# An antibody Fv against linear gramicidin synthase subunit B

The starting design was an antibody Fv that sat across helices and a connecting loop of its target, a sequence from linear gramicidin synthase subunit B of Actinomycetes. All structures and binding outcomes here came from computer prediction, and none was measured at the bench.

Target: MIRGPAWFRRRRLERELTEVWCAVLRRERIGRTDRFADLGGDSIAAVRIVNALADRLGTDLSVRVLLETQTVAGMAERVLAPGDGEAGP

Starting design: VH: EVKLVESGGGLVKLGGSLKLSCAASGFTFSSYNMSWVRQTPEKRLELVAAIRKSGRTTYYPDTVKGLFTISRDNAKNTLYLQMSRLKSEDTALYYCTRPIDPEFAPTYLAYWGQGTSVTVSS VL: DIVLTQSTSSLSASLGDRVTITCRASQDLYSFLSWYQQRPDGTVKLLIYYASSLQSGVPSRFSGSGSGTDYSLTITNLEQEDIATYFCQQAGSLIDFTFGGGTKLEIK

Computed backbone of the complex, before any changes:
């Protein structure tokens, strides 16, 4: 079980997301607000990213989460939001 | 040449059980997520179950959750569907399917078997 | 759940015709839509993926188009072998996975 304050869980998730995005998109680094489309992401890359994350997280994850949010930061927020109801800025 | 061959269908009574098999060849079976799709007598296509390449993670729609079990034997290149407590609405042609890409979920189903027929009678 | 509606369940056309089969989604698919051909003998073949990408080995007279909630499959220069039922399908995940009701194409 992973415990910690919300900011800690988000930071850890963003690191994992960044690792997966970098691996699939073949980039050395990706900023938390870089947009998937701008990084050359396509339908195959989108599915590969969500499949790899679903395996790591042990849950089903829709490609629409990635496509709607476009960023590592946005994905992390969406993944952590259901059930906690954390208010944004 | 990718080949998927389903077997094990037949006539079964209400409440009965049946196990379907799908023999896979022509590709590295253990690298692909796999799924079962059925076609009802009304010709509607429905996902029945999906399984990730390791066999560890499985997915079911609510209609069959707790009733059907998808499994795989990567050493034998075989996909399975165990069906239990069969109802008349489970009467269908059952297809084994493989996605276009080894890392895909059950999207873009590039290869389908010929199907195996299951008829549930009272 | 996402619902896919193929408003035409059956369609007749002549050899050489251009036909268009439509699929409407209850919400944005972000082009994650594919088209399948089911022949009368039950064999199923992927034609189009990601709304408009032609699968390998599929004749170029098949094409897909659309975005958002509205998608189409177009067949030009209709041939006898195109007698089939055509299904659209969307999938965003292993659970989020649905098919349209199908459109049966017959040759006059």
């Amino acid at each position: 079980m992973i415990r910690g304050p919300a900011w800690f869980r988000r930071r850890r998730l963003e690191r994992e997301l960044t690792e997966v995005w970098c691996a699939v998109l073949r980039r050395e680094r990706i900023g938390r607000t870089d947009r998937f489309a701008d990084l050359g992401g396509d339908s195959i890359a989108a599915v590969r990213i969500v499949n790899a994350l679903a395996d790591r997280l042990g849950t089903d994850l829709s490609v629409r989460v990635l496509l709607e949010t476009q960023t590592v930061a946005g994905m992390a927020e969406r993944v952590l939001a259901p059930g906690d109801g954390e208010a944004g800025p | 040449e990718v080949k998927l061959v389903e077997s094990g269908g037949g006539l079964v009574k209400l409440g009965g059980s049946l196990k379907l098999s799908c023999a896979a060849s022509g590709f590295t079976f253990s690298s692909y997520n796999m799924s079962w799709v059925r076609q009802t007598p009304e010709k509607r296509l429905e996902l029945v179950a999906a399984i990730r390449k390791s066999g560890r993670t499985t997915y079911y729609p609510d209609t069959v959750k707790g009733l059907f079990t998808i499994s795989r034997d990567n050493a034998k290149n075989t996909l399975y569907l165990q069906m239990s407590r069969l109802k008349s609405e489970d009467t269908a042609l059952y297809y084994c399917t493989r996605p276009i890409d080894p890392e895909f979920a059950p999207t873009y189903l590039a290869y389908w078997g010929q199907g195996t027929s299951v008829t549930v009678s009272s | 759940d996402i619902v896919l509606t193929q408003s035409t369940s059956s369609l007749s056309a002549s050899l050489g015709d251009r036909v268009t089969i439509t699929c409407r989604a209850s919400q944005d698919l972000y082009s994650f839509l594919s088209w399948y051909q089911q022949r009368p003998d039950g064999t199923v073949k992927l034609l189009i993926y990601y709304a408009s990408s032609l699968q390998s080995g599929v004749p170029s007279r098949f094409s897909g188009s659309g975005s958002g909630t509205d998608y189409s499959l177009t067949i030009t220069n209709l041939e006898q072998e195109d007698i089939a039922t055509y299904f659209c399908q969307q999938a965003g995940s292993l659970i989020d996975f649905t098919f349209g009701g199908g459109t049966k194409l017959e040759i006059k």

Antibody residues carry H: for the heavy chain or L: for the light chain and are numbered sequentially along each chain, not by an antibody scheme. Target residues have no prefix.

Aromatic side chains from CDR-L1 and CDR-L2 covered Ser43, Val47, Val63, Arg64, Leu67 and Glu68. CDR-L3 ran along the loop from Asp60 to Val63 and formed a salt bridge with Arg64. CDR-H3 met the helix bearing Ile44, Arg48 and Asn51, while in CDR-H2, H:Arg52 paired with Asp55 and H:Tyr59 rested on Asp60. Each trial altered the best design so far, called the template.

## The light-chain aromatics and their neighbours

Trial 1 made H:Thr107Lys + L:Phe32Ser. The threonine had no steady target contact, while the phenylalanine lay against Ser43, Val47, Val63 and Leu67. Computed binding went down sharply, and the complex could not be placed with confidence. Serine probably left this largely hydrophobic patch uncovered, though the lysine may have contributed.

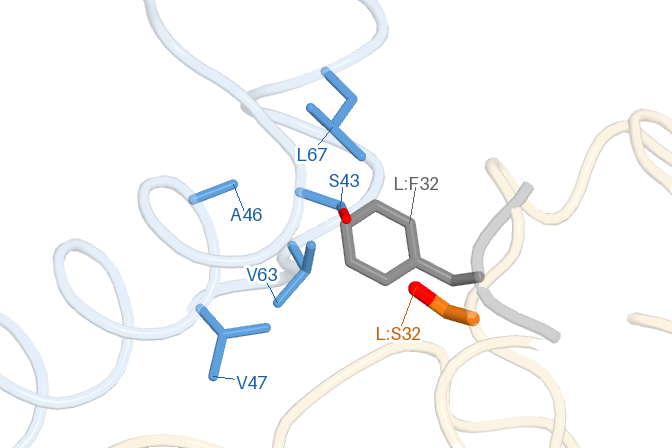
L:Phe32Ser near Ser43, Val47, Val63 and Leu67, with the old side chain gray, the new one orange and target residues blue. Each close-up shows one of several predicted models, with close polar atoms joined by dashes; the text goes by what most predictions agree on, which may be fewer bonds.

Trial 2 combined H:Glu103Pro + L:Ser93Arg. The glutamate had touched Arg48 and made a backbone hydrogen bond to Asn51; the serine had hydrogen-bonded to Asp60 and touched Ser62. Predicted affinity was far lower, with no reliable pose. Proline restricts the backbone and lacks an amide hydrogen, and arginine may have been too long for the serine's niche.

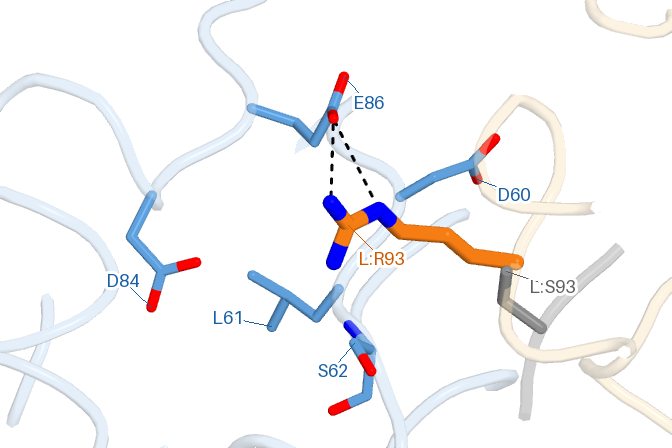
L:Ser93Arg beside Asp60, Leu61 and Ser62.

In trial 3, L:Phe32Arg + L:Tyr50Arg replaced the ring over the Val47 patch and the ring resting on Ser43. Computed binding fell steeply, and no dependable arrangement emerged. Burying positive charges against an uncharged surface was probably costly.

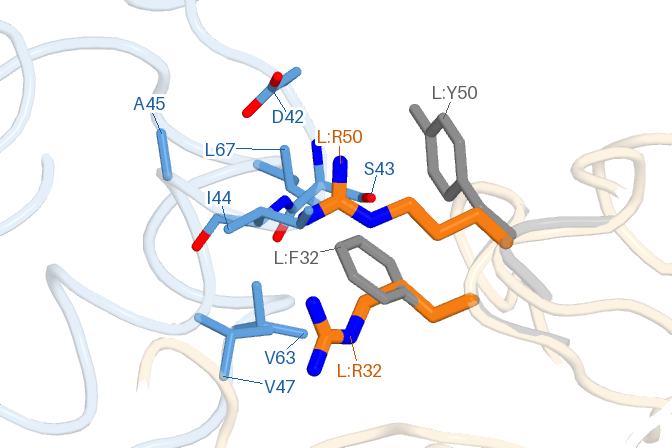
L:Phe32Arg + L:Tyr50Arg overlaid on the template's pose, near Ser43, Val47, Val63 and Leu67.

Trial 4 tested H:Thr107Asn + L:Leu94Glu. The threonine made no lasting contact, and the leucine's backbone hydrogen-bonded to Asp60. The variant had much lower predicted affinity and an uncertain pose. Repulsion between the new glutamate and Asp60 was one plausible cause.

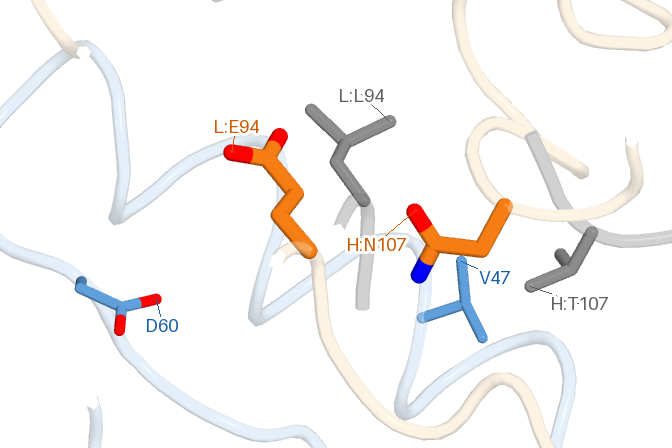
L:Leu94Glu + H:Thr107Asn with Val47 and Asp60.

Trial 5 introduced H:Tyr108Phe + L:Tyr30Asp. H:Tyr108 had no stable hold on the target, whereas L:Tyr30 spanned Arg64, Leu67 and Glu68. Computed binding dropped a long way, leaving no trustworthy complex. Aspartate might have paired with Arg64, but it offered Leu67 little surface and could have repelled Glu68.

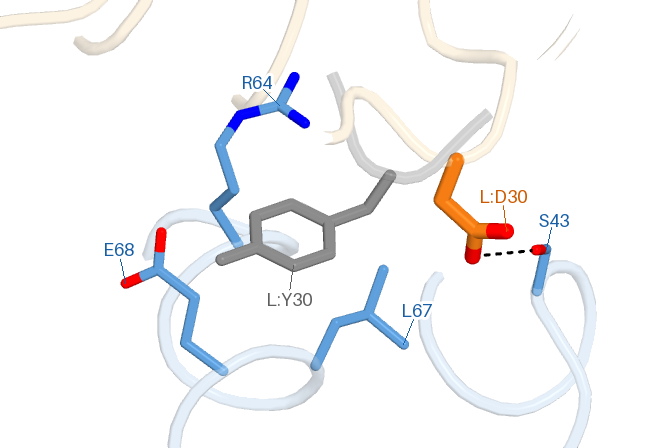
L:Tyr30Asp beside Arg64, Leu67 and Glu68.

Trial 6, H:Tyr59Arg + L:Tyr30Gly, exchanged the tyrosine on Asp60 and the one across Arg64, Leu67 and Glu68. Predicted affinity was far lower, and the pose was unresolved. Any attraction between arginine and Asp60 was apparently too small to offset the loss of both rings.

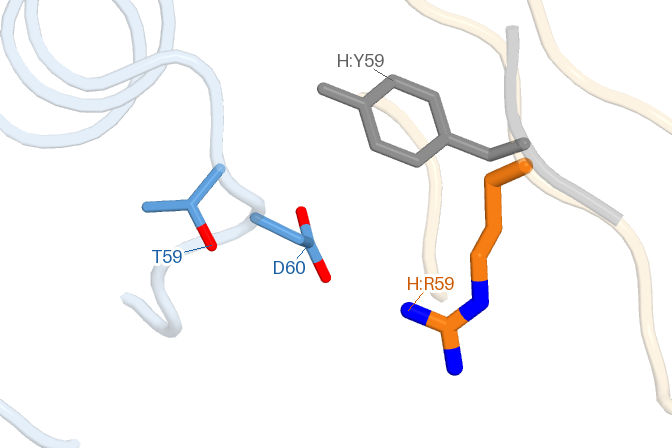
H:Tyr59Arg overlaid on the template's pose, near Thr59 and Asp60.

Trial 7 paired H:Tyr108Asn + L:Phe32His, changing a residue without steady contacts and the ring over Ser43, Val47, Val63 and Leu67. Computed binding went down. Histidine kept the patch except for Leu67, and the asparagine stayed uninvolved. H:Arg52 gained bonds to Asn51 and Asp60, and L:Ile95 reached Ser62, but L:Ser93, L:Leu94 and L:Ile95 lost their hydrogen bonds to Asp60. A smaller, more polar ring may have seated the light chain less well. The starting design remained the template.

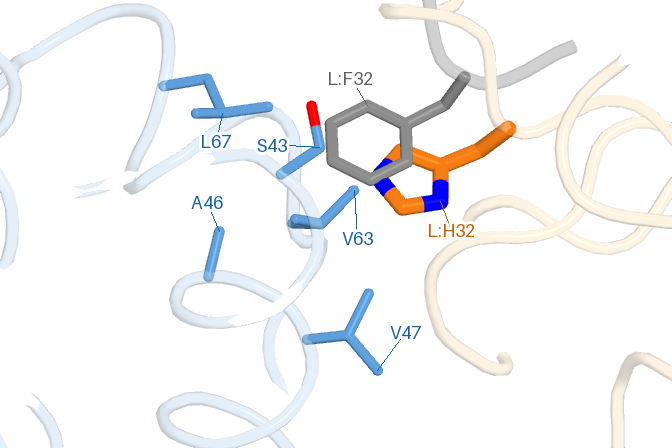
L:Phe32His against Ser43, Val47, Val63 and Leu67.

## CDR-H3 and CDR-L3 around Asn51 and Asp60

Trial 8 made H:Phe104Gln + H:Ala105Val. The phenylalanine had leaned on Ile44, and the alanine had only grazed Val47 and Asn51. Predicted affinity was higher, and this variant became the template. Glutamine brushed Val47 and Asn51, while valine settled against Val47. Shifting contact from Ile44 toward these residues may have suited the loop, but the contacts did not show which substitution mattered.

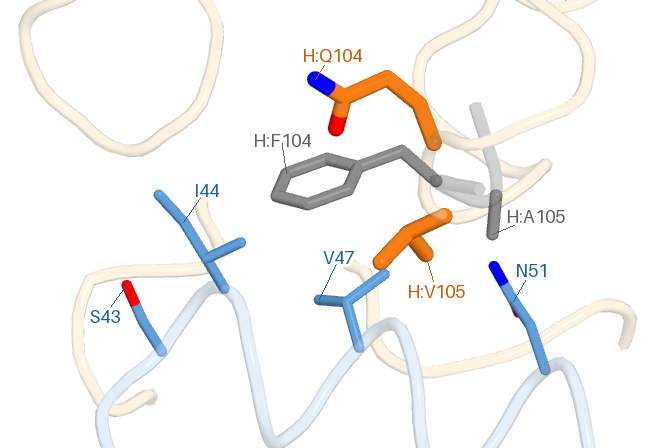
H:Phe104Gln + H:Ala105Val near Ile44, Val47 and Asn51.

Trial 9 tried L:Ser93Arg + L:Asp96Pro. The serine bonded to Asp60 and touched Ser62; the aspartate now hydrogen-bonded to Ser62 as well as pairing with Arg64. Computed binding went down heavily, without a credible pose. Proline could supply neither of the aspartate's polar interactions, and arginine at L:93 had again accompanied a large loss.

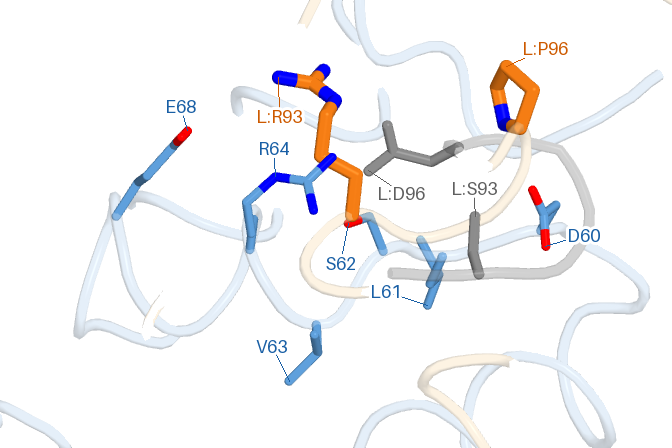
L:Ser93Arg + L:Asp96Pro overlaid on the template's pose, near Asp60, Ser62 and Arg64.

Trial 10 applied H:Pro102Ser + H:Val105Ala, replacing a proline with no steady contact and returning the valine on Val47 to alanine. Computed binding went up, and the template took both substitutions. Serine stayed clear of the target, but the backbones of H:Ala105 and H:Gln104 hydrogen-bonded to Asn51. H:Glu103 also lay against Asn51, and H:Pro106 met Val47. A freer backbone, a smaller side chain or both probably let the loop settle closer. Valine was evidently not essential to the improved design.

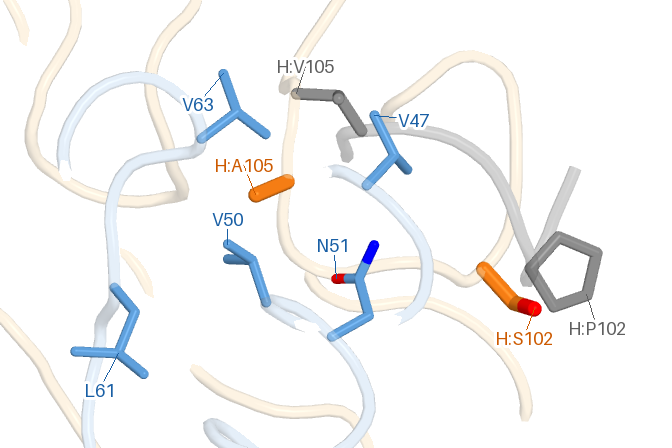
H:Val105Ala + H:Pro102Ser near Val47, Asn51 and Val63.

In trial 11, H:Glu103Arg + L:Leu94Met changed the glutamate lying on Asn51 and the leucine whose backbone bonded to Asp60. Predicted affinity was essentially unchanged, so the template stayed. Arginine covered Val47 and Asn51, while methionine only skimmed Asp60. H:Arg52 traded its Asp55 salt bridge for a hydrogen bond to the Gly58 backbone, L:Tyr30 lost Glu68, and L:Phe32 lost Leu67. Gains and losses seemed to cancel.

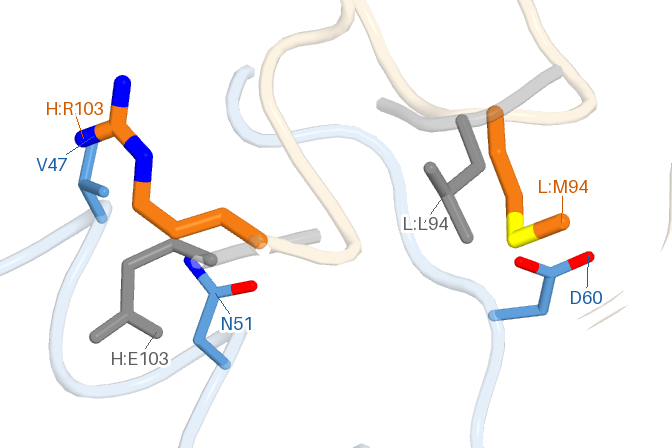
H:Glu103Arg + L:Leu94Met with Val47, Asn51 and Asp60.

## The rim from Ser43 to Glu68

Trial 12 combined L:Tyr50Asn + L:Leu94Met. The tyrosine both touched and hydrogen-bonded to Ser43, and the leucine's backbone held Asp60. Computed binding fell substantially. Asparagine preserved both interactions with Ser43, and methionine again made only glancing contact with Asp60, so the contacts scarcely explained the size of the drop. Since methionine had been tolerated in trial 11, the missing ring was the likelier cause, although the partner substitution differed.

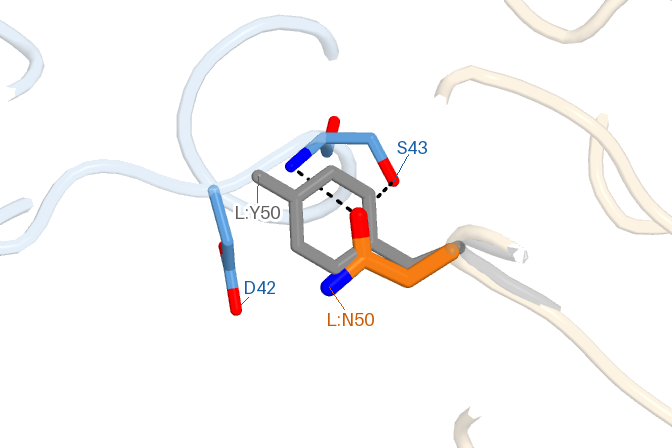
L:Tyr50Asn near Asp42 and Ser43, with the template overlaid on the variant's pose.

Trial 13 made L:Tyr30Phe + L:Ile95Ala. The tyrosine covered Arg64, Leu67 and Glu68; the isoleucine pressed on Asp60 and bonded to it through the backbone. Predicted affinity was higher, making this the new template. Phenylalanine kept the same partners, and alanine kept the backbone bond without the packing, while L:Asp96 let go of Ser62. The hydroxyl and the branched side chain thus appeared dispensable. Less hydrophobic bulk beside charged Asp60 may have helped, but no new contact accounted for the gain.

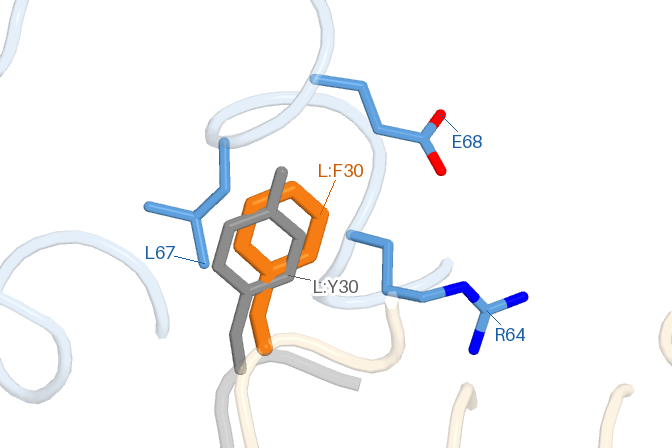
L:Tyr30Phe against Arg64, Leu67 and Glu68.

## The surface around Val63 and its loop

Trial 14 tested H:Ala105Lys + H:Pro106Val. The alanine's backbone bonded to Asn51, and the proline sat on Val47 and Val63. Computed binding went down by a wide margin. Neither new residue held the target, H:Glu103 left Asn51, and H:Gln104 lost a hydrogen bond it had been making to Asp60. H:Tyr59 reached Thr59 and L:Asp96 regained Ser62, to little avail. A long charged side chain and the loss of proline's rigidity probably disturbed the fit of CDR-H3.

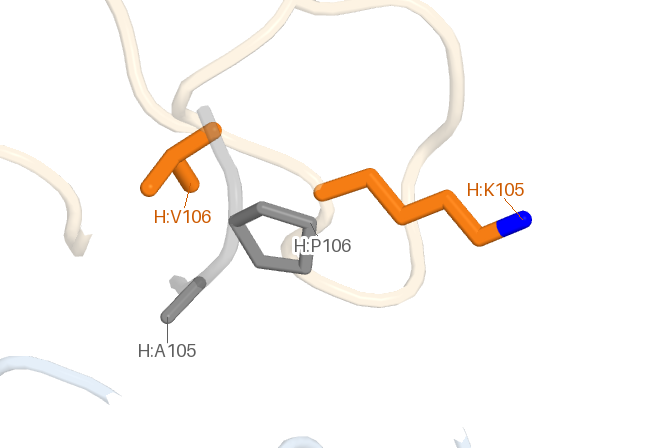
H:Ala105Lys + H:Pro106Val, with the template overlaid on the variant's pose and no target residue close enough to draw.

Trial 15, H:Tyr59Asp + L:Leu94Glu, altered a ring lying on Asp60 and a residue bonded to it through the backbone. Predicted affinity was much lower, and no convincing pose was found. Carboxylates crowded around Asp60 would be expected to repel it, consistent with trial 4.

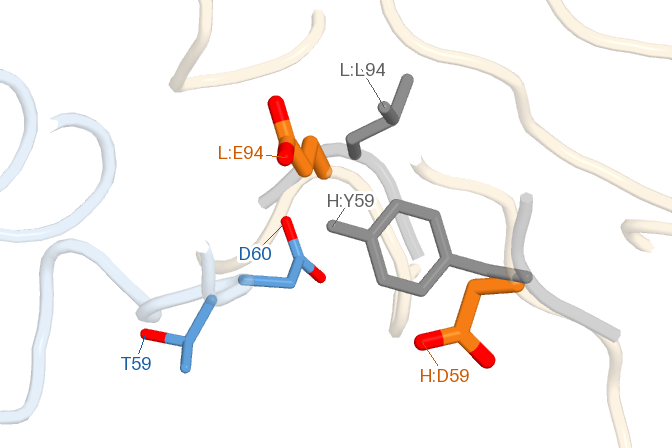
H:Tyr59Asp + L:Leu94Glu overlaid on the template's pose, near Thr59 and Asp60.

Trial 16 introduced L:Phe32Leu + L:Ala91Val. The phenylalanine covered Val47, Val63 and Leu67, and the alanine just reached Val63. A large fall in computed binding followed. Leucine touched Ser43, Val47 and Val63 but missed Leu67, and valine only grazed Val63 and Arg64. Hydrogen bonds appeared from H:Arg52 to Asn51 and from the CDR-L1 backbone to Arg64 and Ser43, but H:Glu103 lost Asn51, and H:Gln104 lost its bonds to Asn51 and Asp60. Hydrophobicity alone may not have replaced the ring's shape, though valine could also have crowded the site.

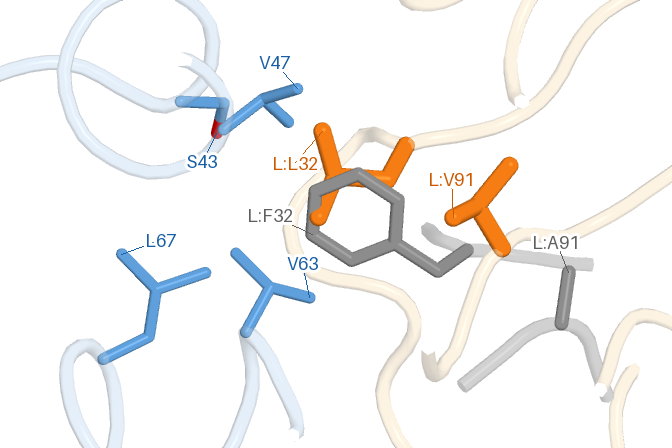
L:Phe32Leu + L:Ala91Val against Ser43, Val47, Val63 and Leu67.

Trial 17 made L:Gly92Ile + L:Leu94Asn. The glycine shared a backbone-to-backbone hydrogen bond with Val63, and the leucine's backbone bonded to Asp60. Predicted affinity was far lower. Isoleucine kept the Val63 bond, added a backbone bond to Ser62 and packed against Val63 and Arg64, while asparagine merely brushed Asp60 and Leu61. The pose shifted: H:Arg52 reached Asn51 and Ala54, and H:Glu103 paired with Arg48, but H:Glu103 and H:Ala105 released Asn51 and H:Gln104 released Asp60. Added bulk at the glycine may have levered the antibody out of position.

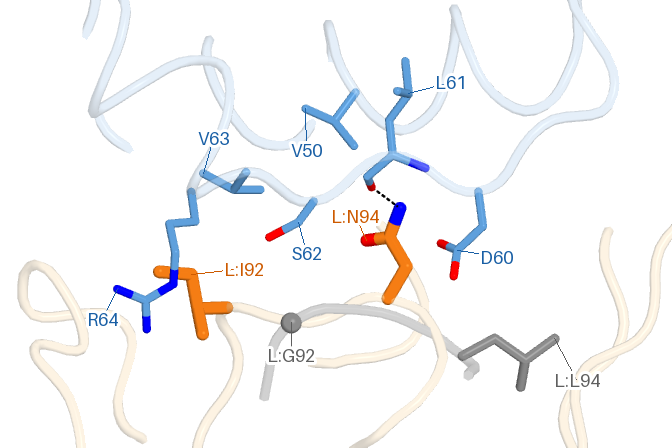
L:Gly92Ile + L:Leu94Asn along Asp60, Leu61, Ser62, Val63 and Arg64.

## The complex and its interface

The best design was the template from trial 13, which differed from the start by H:Pro102Ser + H:Phe104Gln + L:Tyr30Phe + L:Ile95Ala. Its predicted affinity was far higher than the starting design's, and its interface was modelled with confidence.

Final design: VH: EVKLVESGGGLVKLGGSLKLSCAASGFTFSSYNMSWVRQTPEKRLELVAAIRKSGRTTYYPDTVKGLFTISRDNAKNTLYLQMSRLKSEDTALYYCTRPIDSEQAPTYLAYWGQGTSVTVSS VL: DIVLTQSTSSLSASLGDRVTITCRASQDLFSFLSWYQQRPDGTVKLLIYYASSLQSGVPSRFSGSGSGTDYSLTITNLEQEDIATYFCQQAGSLADFTFGGGTKLEIK

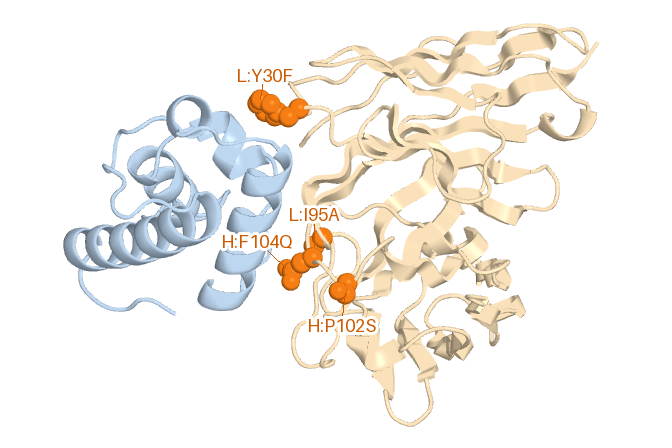
The whole final complex, with the target pale blue, the binder pale orange and side chains that differ from the start as orange spheres.

Because substitutions came in pairs, the preferences at single positions remained inferences. The predictions favored aromatic cover for the target's hydrophobic surface: phenylalanine at L:32 over Val47, Val63 and Leu67, a ring at L:30 across Arg64, Leu67 and Glu68, and tyrosine at L:50 on Ser43. Every variant that gave up one of these side chains for a smaller or charged one had lower predicted affinity.

Along the target's loop, the predictions favored a compact CDR-L3. Glycine at L:92 paired with the Val63 backbone, while serine at L:93 and the backbones of leucine at L:94 and alanine at L:95 held Asp60, with H:Tyr59 alongside. Charge was best placed in the salt bridges from L:Asp96 to Arg64 and from H:Arg52 to Asp55.

In CDR-H3, they favored serine at H:102, glutamine at H:104 bonding to Asn51, Thr59 and Asp60, a small alanine at H:105 with its backbone on Asn51, and proline at H:106 against Val47 and Val63. H:103 appeared to accept either glutamate or arginine. The changes to avoid, by these predictions, were acids beside Asp60, extra bulk at L:91 to L:93, proline at H:103 or L:96, and new contacts bought at the expense of the hold on Asn51 and Asp60.